# Nanobody edits at a helical surface of the TipAS domain

The nanobody covered a largely helical surface of a bacterial TipAS antibiotic-recognition domain-containing protein, where alanine, leucine and isoleucine side chains lay among lysines and acidic residues. All structures and binding effects described here were predicted by computation, and none was measured.

Target sequence: MEKAGIFEGFTPEEEEYYSKEAERLYDPETVRESNRKWKSYRAIEQKRILAEGKAVYLDMIAAMPKGAGSPEVQAIVGRWRANMSHFWTPRLEQLVPLAENYGADPRFKSNFDAMSPGLAEFMGESVRIYVEKLKG

Starting nanobody: QVQLQESGGGLVQAGGSLRLSCAASGSISDYYVLTWYRQAPGKQREWVATMSSFGLIVYASSVEGRFTLSRDNAKNTVYLQMNSLKPEDTAVYYCNLVQDLRSYWGQGTQVTVSS

Structure prediction before any mutation:
């Protein structure tokens, strides 16, 4: 049985899933610019970027017991945001809805809960705190 | 499949030190989270410390400054160095590994700290 999920690094199934989600959530020009940027990376850089995305979630799981507002967790949210910039750069007001989709989309939630129960909701809470701190 | 084996427990006087090992065998991913928990008789399992394969290490406040995680990748082993041990550290210590959407547990090792 093939393994699927964010711990696998690079898989064709993950690439197809994220491409279809981008088409569903964003206008055609945003999708086209994201695809162009992604294709501009060499394969080894694409692998590094995907690995950092998984590192964010592994480190988040490790830091969950410190709490969503902890300095450790908040730094990881910053890494989450920075890693996303390789695909597109969301405006600040888009960050919370994006993170909350992890808990709303059953495919994301199921994968996250398999890694650590409540991770999807923890991401949402952590991003809410991150954004509130930036607004002052 | 992954198998975990804890070792290094025993009886020690308060103020003493022990080093626990969690040795992993089988198909170990480069991407994992390893957690130490402990459980004293009649109490709920308590989180102690966690390490991600990317190097993040966090500790429970009750052990921070006294316990240190480290790893030896060549041996697929994570160590918990426990210094300045107190009677309240008495428990069975378990390691837990999360990789590939699965959670694996060792059988535990007893640590007893006498006053």
């Amino acid at each position: 049985m093939e393994k699927a999920g964010i711990f696998e690094g690079f898989t064709p199934e993950e690439e197809e899933y994220y491409s279809k989600e981008a088409e569903r959530l964003y206008d055609p020009e945003t999708v086209r610019e994201s695809n162009r940027k992604w294709k501009s990376y060499r394969a080894i850089e694409q692998k590094r970027i995907l690995a950092e995305g998984k590192a964010v979630y592994l480190d988040m799981i490790a830091a969950m017991p410190k709490g969503a507002g902890s300095p450790e967790v908040q730094a990881i949210v910053g890494r989450w945001r920075a890693n996303m910039s390789h695909f597109w750069t969301p405006r600040l007001e888009q960050l919370v809805p994006l993170a909350e989709n992890y808990g709303a989309d059953p495919r994301f939630k199921s994968n996250f809960d398999a890694m650590s129960p409540g991770l999807a909701e923890f991401m949402g809470e952590s991003v809410r705190i991150y954004v509130e701190k930036l607004k002052g | 499949q992954v198998q975990l084996q804890e070792s290094g427990g025993g009886l020690v006087q308060a103020g003493g030190s022990l080093r626990l090992s969690c040795a992993a065998s089988g198909s170990i991913s480069d991407y994992y989270v390893l957690t130490w928990y402990r459980q004293a008789p009649g109490k709920q399992r308590e989180w102690v410390a966690t390490m991600s394969s990317f190097g993040l290490i966090v500790y429970a406040s009750s052990v921070e400054g006294r316990f240190t995680l480290s790893r030896d990748n060549a041996k697929n082993t994570v160590y918990l160095q426990m210094n300045s041990l107190k009677p309240e550290d008495t428990a069975v210590y378990y390691c837990n590994l999360v990789q590939d959407l699965r959670s694996y547990w060792g059988q535990g090792t007893q640590v007893t700290v006498s006053s």

Numbering is sequential along each chain and follows no antibody scheme. Initially, the binder's CDR2 loop lay along the target from Ala55 to Lys66, CDR1 sat near target Leu58, and CDR3 reached target Ala114 and Met115. Framework residues met target Pro65 and Lys66. Each mutant was compared with its parent, the best design up to that point.

(1) S52G removed the side chain of CDR2 Ser52, which lay against target Leu58 and hydrogen-bonded to target Asp59. The calculation disfavored the mutant, and it was dropped. No reliable binding pose emerged, possibly because glycine gave up the hydrogen bond and loosened the loop.

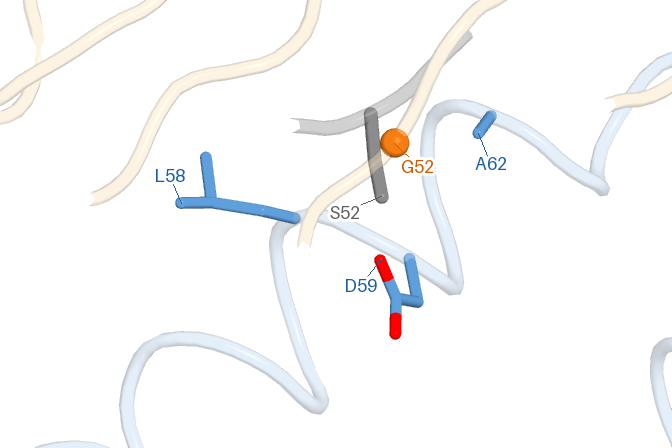
S52G beside target Leu58, Asp59 and Ala62, with the old side chain in gray, the new residue in orange and the target in blue. Only one of the repeated predictions is pictured each time, with dashes for its possible hydrogen bonds; some don't hold up in repeat predictions, and the text doesn't count them.

(2) L56F put an aromatic ring in place of CDR2 Leu56, which touched target Asp59. The modelled interaction got much stronger, and the mutant became the parent. Phe56 kept that contact and added target Ala63 and Ile76, suggesting that the ring reached a nonpolar patch that leucine had missed.

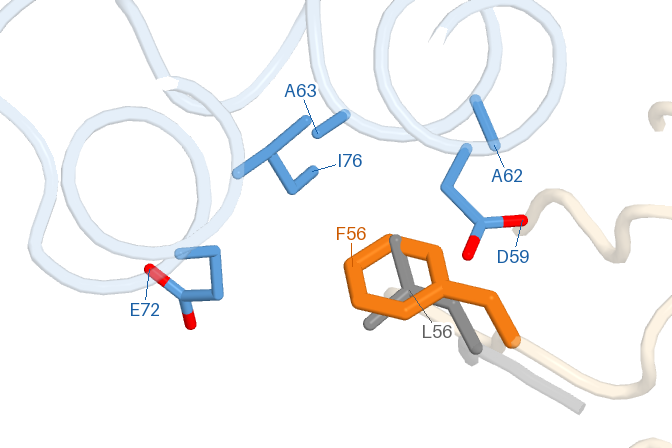
L56F with target Asp59, Ala63 and Ile76.

(3) Y31D placed a short acidic side chain in CDR1, where Tyr31 rested on target Lys54 and Leu58. The mutant came out far behind in the prediction and was discarded. It could not be placed with confidence, so any attraction to the lysine apparently failed to replace the tyrosine's packing in this parent.

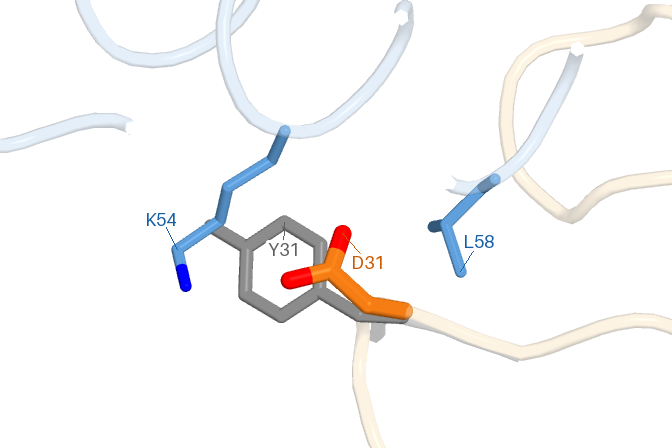
Y31D laid onto the parent's pose, near target Lys54 and Leu58.

(4) S52T+F56L+L101F altered CDR2 and CDR3 together. Binder Ser52 had contacted target Leu58 and Asp59; binder Phe56, target Asp59, Ala63 and Ile76; and binder Leu101, target Ala114 and Met115. The calculation strongly disfavored the combination, and the parent stayed. No dependable pose was found. Loss of the ring at binder position 56 was a plausible cause, but the edits were not separated here.

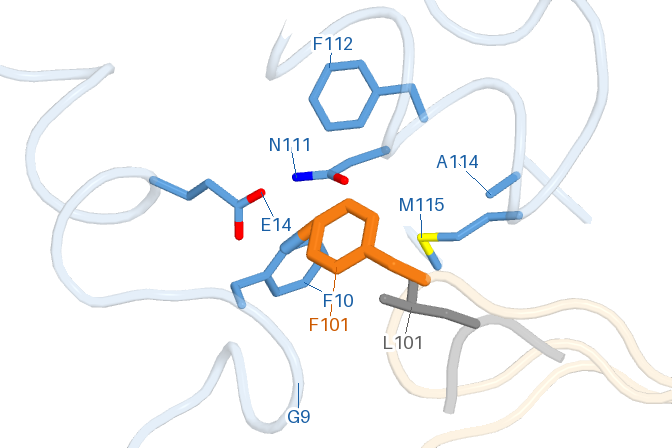
L101F with target Phe10, Phe112, Ala114 and Met115.

(5) Y31D+S52T+I57L changed binder Tyr31, which lay on target Lys54 and Leu58; binder Ser52, which hydrogen-bonded to target Asp59; and binder Ile57, which had no persistent contact. The mutant came out ahead in the prediction, and all three edits were carried forward. Asp31 formed a salt bridge with target Lys54 and touched target Phe7, Thr52 preserved the hydrogen bond, and Leu57 still lacked a steady partner. Target Ala62 lost binder Val33 and gained binder Val58. Since Y31D alone had fared poorly, its effect seemed to depend on one or both accompanying edits.

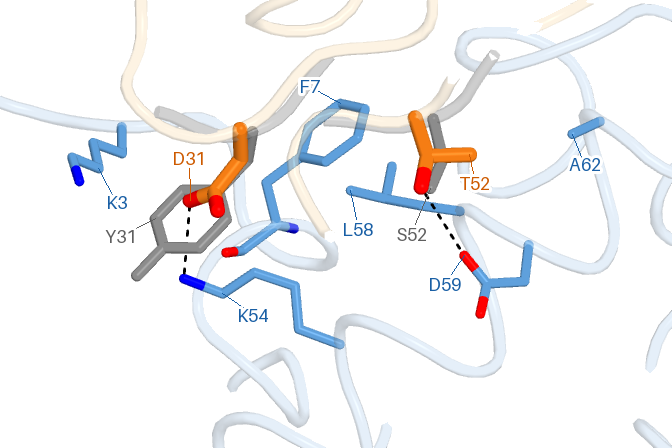
Y31D and S52T with target Phe7, Lys54, Leu58 and Asp59.

(6) S53W introduced a bulky indole at CDR2 Ser53, which only grazed target Leu58. The modelled interaction got much weaker, and the edit was not kept. The binder had no well-defined placement, perhaps because tryptophan crowded the helix or disturbed the loop.

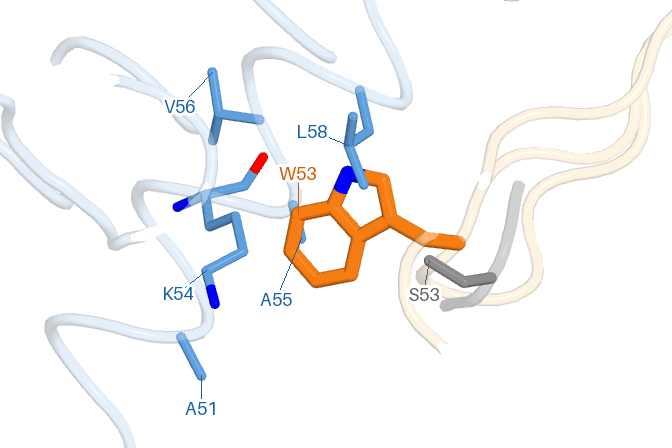
S53W laid onto the parent's pose, near target Lys54, Ala55 and Leu58.

(7) D100F replaced CDR3 Asp100, in marginal contact with target Phe7, with a hydrophobic ring. The prediction was essentially unchanged, and the parent was retained. Phe100 found no lasting contact, which probably explained why the added hydrophobic surface brought nothing. Elsewhere, binder Glu64 came near the similarly charged target Glu72, and binder Val33 lost target Leu58.

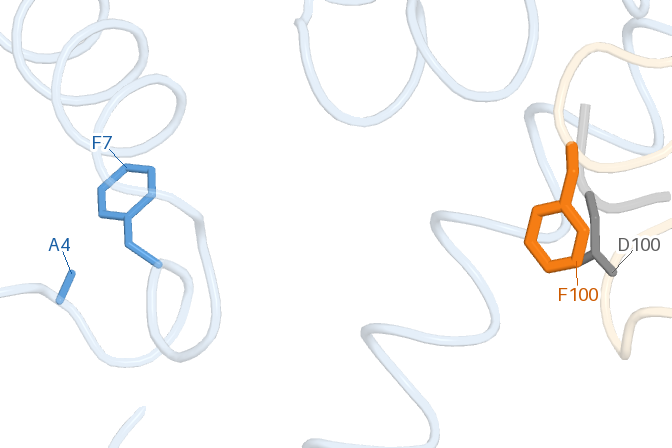
D100F with target Ala4 and Phe7.

(8) F56L, by itself, restored leucine where binder Phe56 covered target Asp59, Ala62 and Ile76. The calculation heavily disfavored it, so Phe56 stayed. No trustworthy pose remained, supporting the inference that the ring's reach toward target Ile76 helped to anchor CDR2.

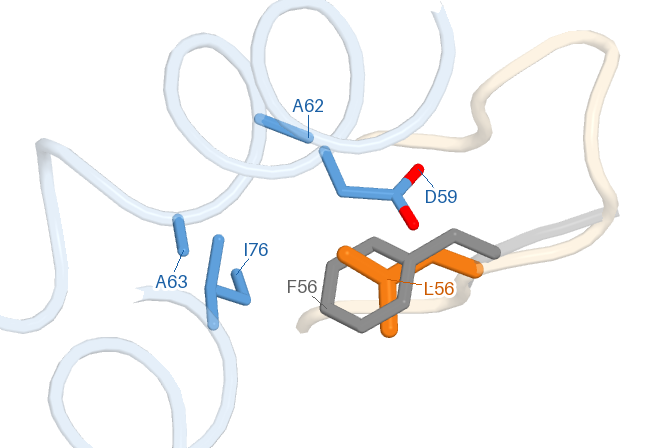
F56L with target Asp59, Ala62, Ala63 and Ile76.

(9) V58F enlarged CDR2 Val58, which sat against target Ala62 and Lys66. This mutant fell far behind in the prediction and was set aside. Its position on the target was uncertain; a site that suited compact valine may have had no room for a ring.

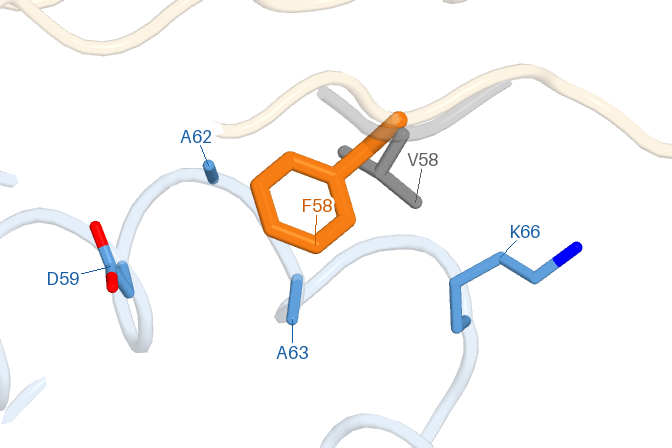
V58F laid onto the parent's pose, near target Ala62, Ala63 and Lys66.

(10) S53I put a branched, nonpolar side chain at binder Ser53, on the fringe of target Leu58. The modelled interaction weakened sharply, and serine was kept. As with tryptophan, no clear pose resulted, which could reflect either added bulk or loss of the hydroxyl.

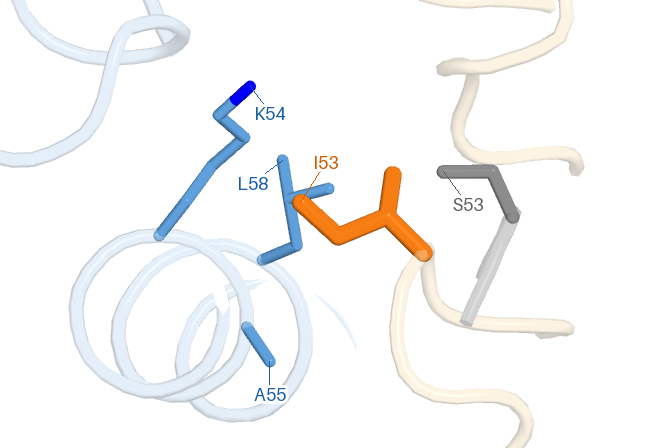
S53I laid onto the parent's pose, near target Lys54, Ala55 and Leu58.

(11) F54L shortened CDR2 Phe54, whose ring spanned target Lys54, Ala55 and Leu58. The edit was strongly disfavored by the calculation and was dropped. Leu54 retained only target Ala55, and binder Val33 lost target Leu58. Leucine appeared to surrender packing along the helix without supplying another interaction.

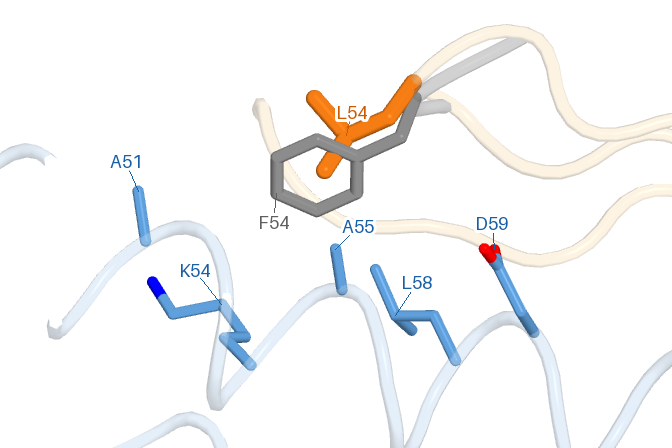
F54L with target Lys54, Ala55 and Leu58.

(12) V98L lengthened CDR3 Val98, which merely brushed target Met115. The calculation favored the mutant, and it became the parent. Leu98 settled against target Ile61, so the extra carbon probably brought a nearby hydrophobic surface within reach.

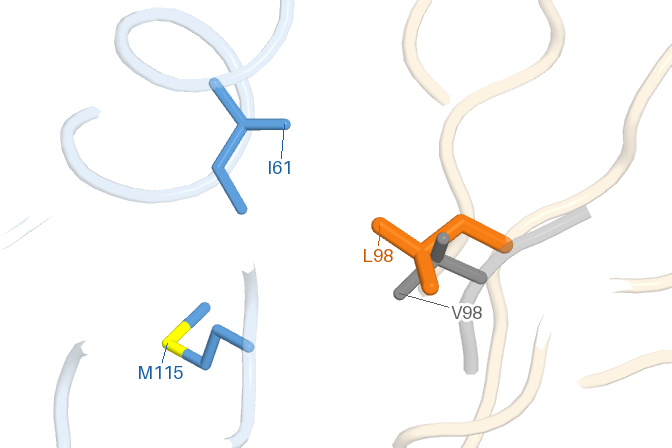
V98L with target Ile61 and Met115.

(13) F54S substituted a small polar residue for binder Phe54, which now lay across target Ala51, Lys54, Ala55 and Leu58. The mutant came out about level in the prediction and was not adopted. Ser54 lost that packing but hydrogen-bonded to target Asp59. This bond, unavailable to a leucine side chain, may have compensated for the ring, although F54L had been tested in a different parent.

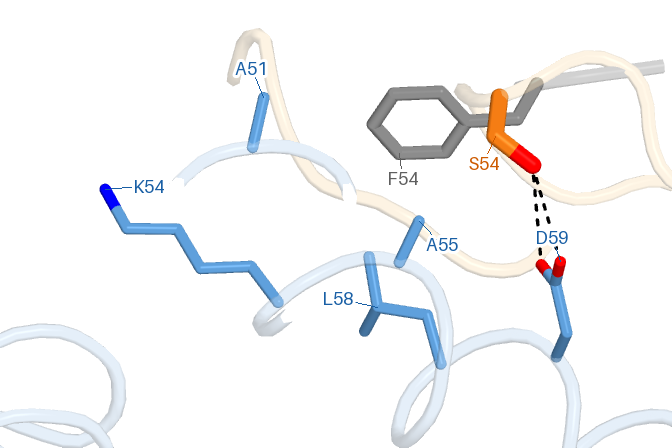
F54S with target Ala51, Lys54, Ala55, Leu58 and Asp59.

(14) T52L removed the hydroxyl of binder Thr52, which touched target Leu58 and hydrogen-bonded to target Asp59. The modelled interaction became far weaker, and threonine stayed. No convincing pose was obtained. Together with S52G, this suggested a need for a small hydrogen-bond donor facing the aspartate.

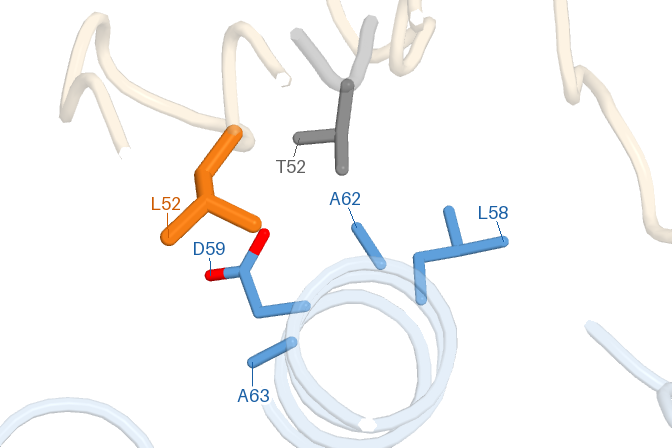
T52L with target Leu58, Asp59 and Ala62.

(15) L101W enlarged CDR3 Leu101, which rested on target Ala114 and Met115. The calculation showed no real preference, leaving the parent in place. Trp101 touched only the alanine, so the position seemed to tolerate bulk without profiting from it.

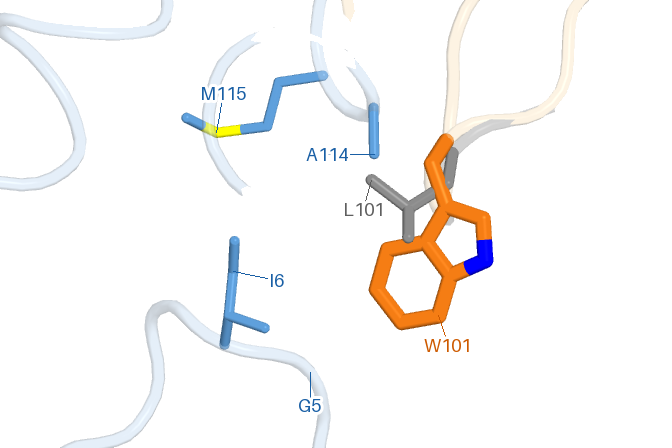
L101W with target Ala114 and Met115.

(16) S53A removed just the hydroxyl of binder Ser53, still in glancing contact with target Leu58. The mutant came out behind in the prediction and was discarded. Ala53 made no stable contact, and the contacts did not explain the loss. Because small and large replacements both suffered, serine may have supported the loop's own shape.

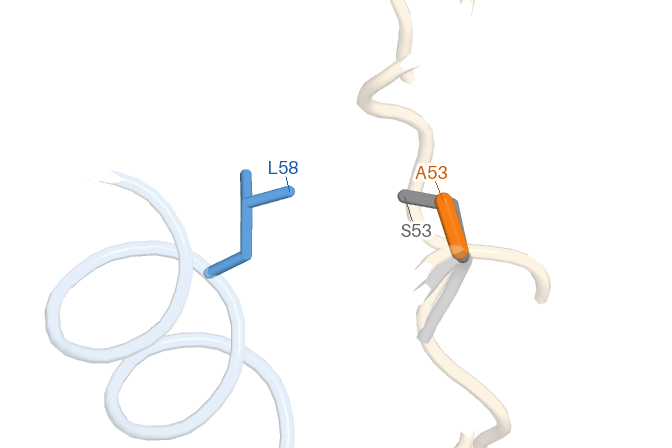
S53A with target Leu58.

(17) F56L+Y59F+L101E changed binder Phe56, which covered target Asp59, Ala62, Ala63 and Ile76; binder Tyr59, which made a backbone hydrogen bond to target Lys66; and binder Leu101, which met target Ala114 and Met115. The calculation strongly disfavored the mutant, and none of its edits was kept. It had no reliable pose. F56L could have sufficed, given its earlier effect alone, though a charge beside nonpolar target residues may also have been costly.

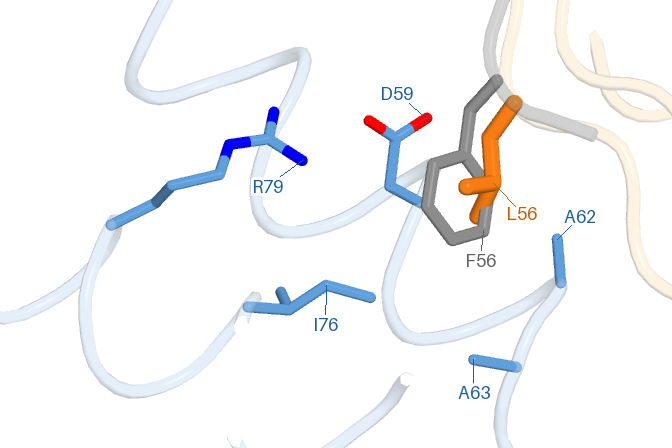
F56L with target Asp59, Ala62, Ala63, Ile76 and Arg79.

The best design was mutant 12, carrying Y31D+S52T+L56F+I57L+V98L. It came out far ahead of the starting nanobody in the prediction, with a confidently modelled interface.

Final nanobody: QVQLQESGGGLVQAGGSLRLSCAASGSISDDYVLTWYRQAPGKQREWVATMTSFGFLVYASSVEGRFTLSRDNAKNTVYLQMNSLKPEDTAVYYCNLLQDLRSYWGQGTQVTVSS

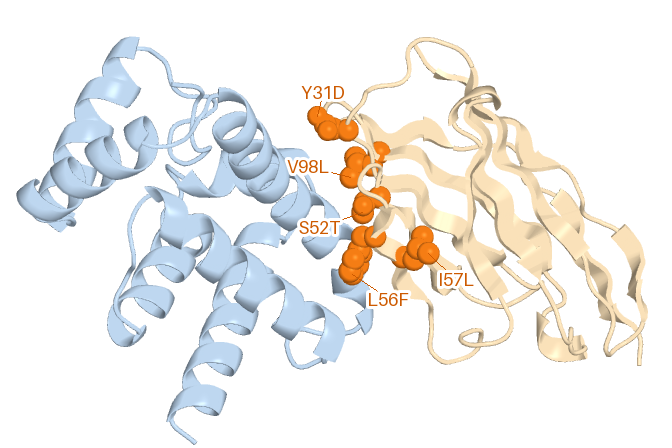
The final complex, with the target in pale blue, the binder in pale orange and side chains that differ from the start as orange spheres.

Overall, the predictions favored a binder whose CDR2 fitted closely along the target from Ala51 to Lys66. They preferred phenylalanine at binder position 56, reaching target Ile76, and a small hydroxyl-bearing residue at binder position 52, bonded to target Asp59. In the same loop they favored serine at 53, compact valine at 58, and either a packing phenylalanine or a hydrogen-bonding serine at 54. In CDR3, leucine at 98 added contact with target Ile61, while leucine and tryptophan served about equally at 101. Binder Asp31, paired with target Lys54, was favored only alongside S52T+I57L. Framework Trp47 and Glu64 contacted target Lys66 in both the starting and final designs but were never varied. The edits to avoid, by these predictions, were leucine at binder positions 54 or 56, loss of the hydroxyl at 52 or 53, and large side chains at 53 or 58.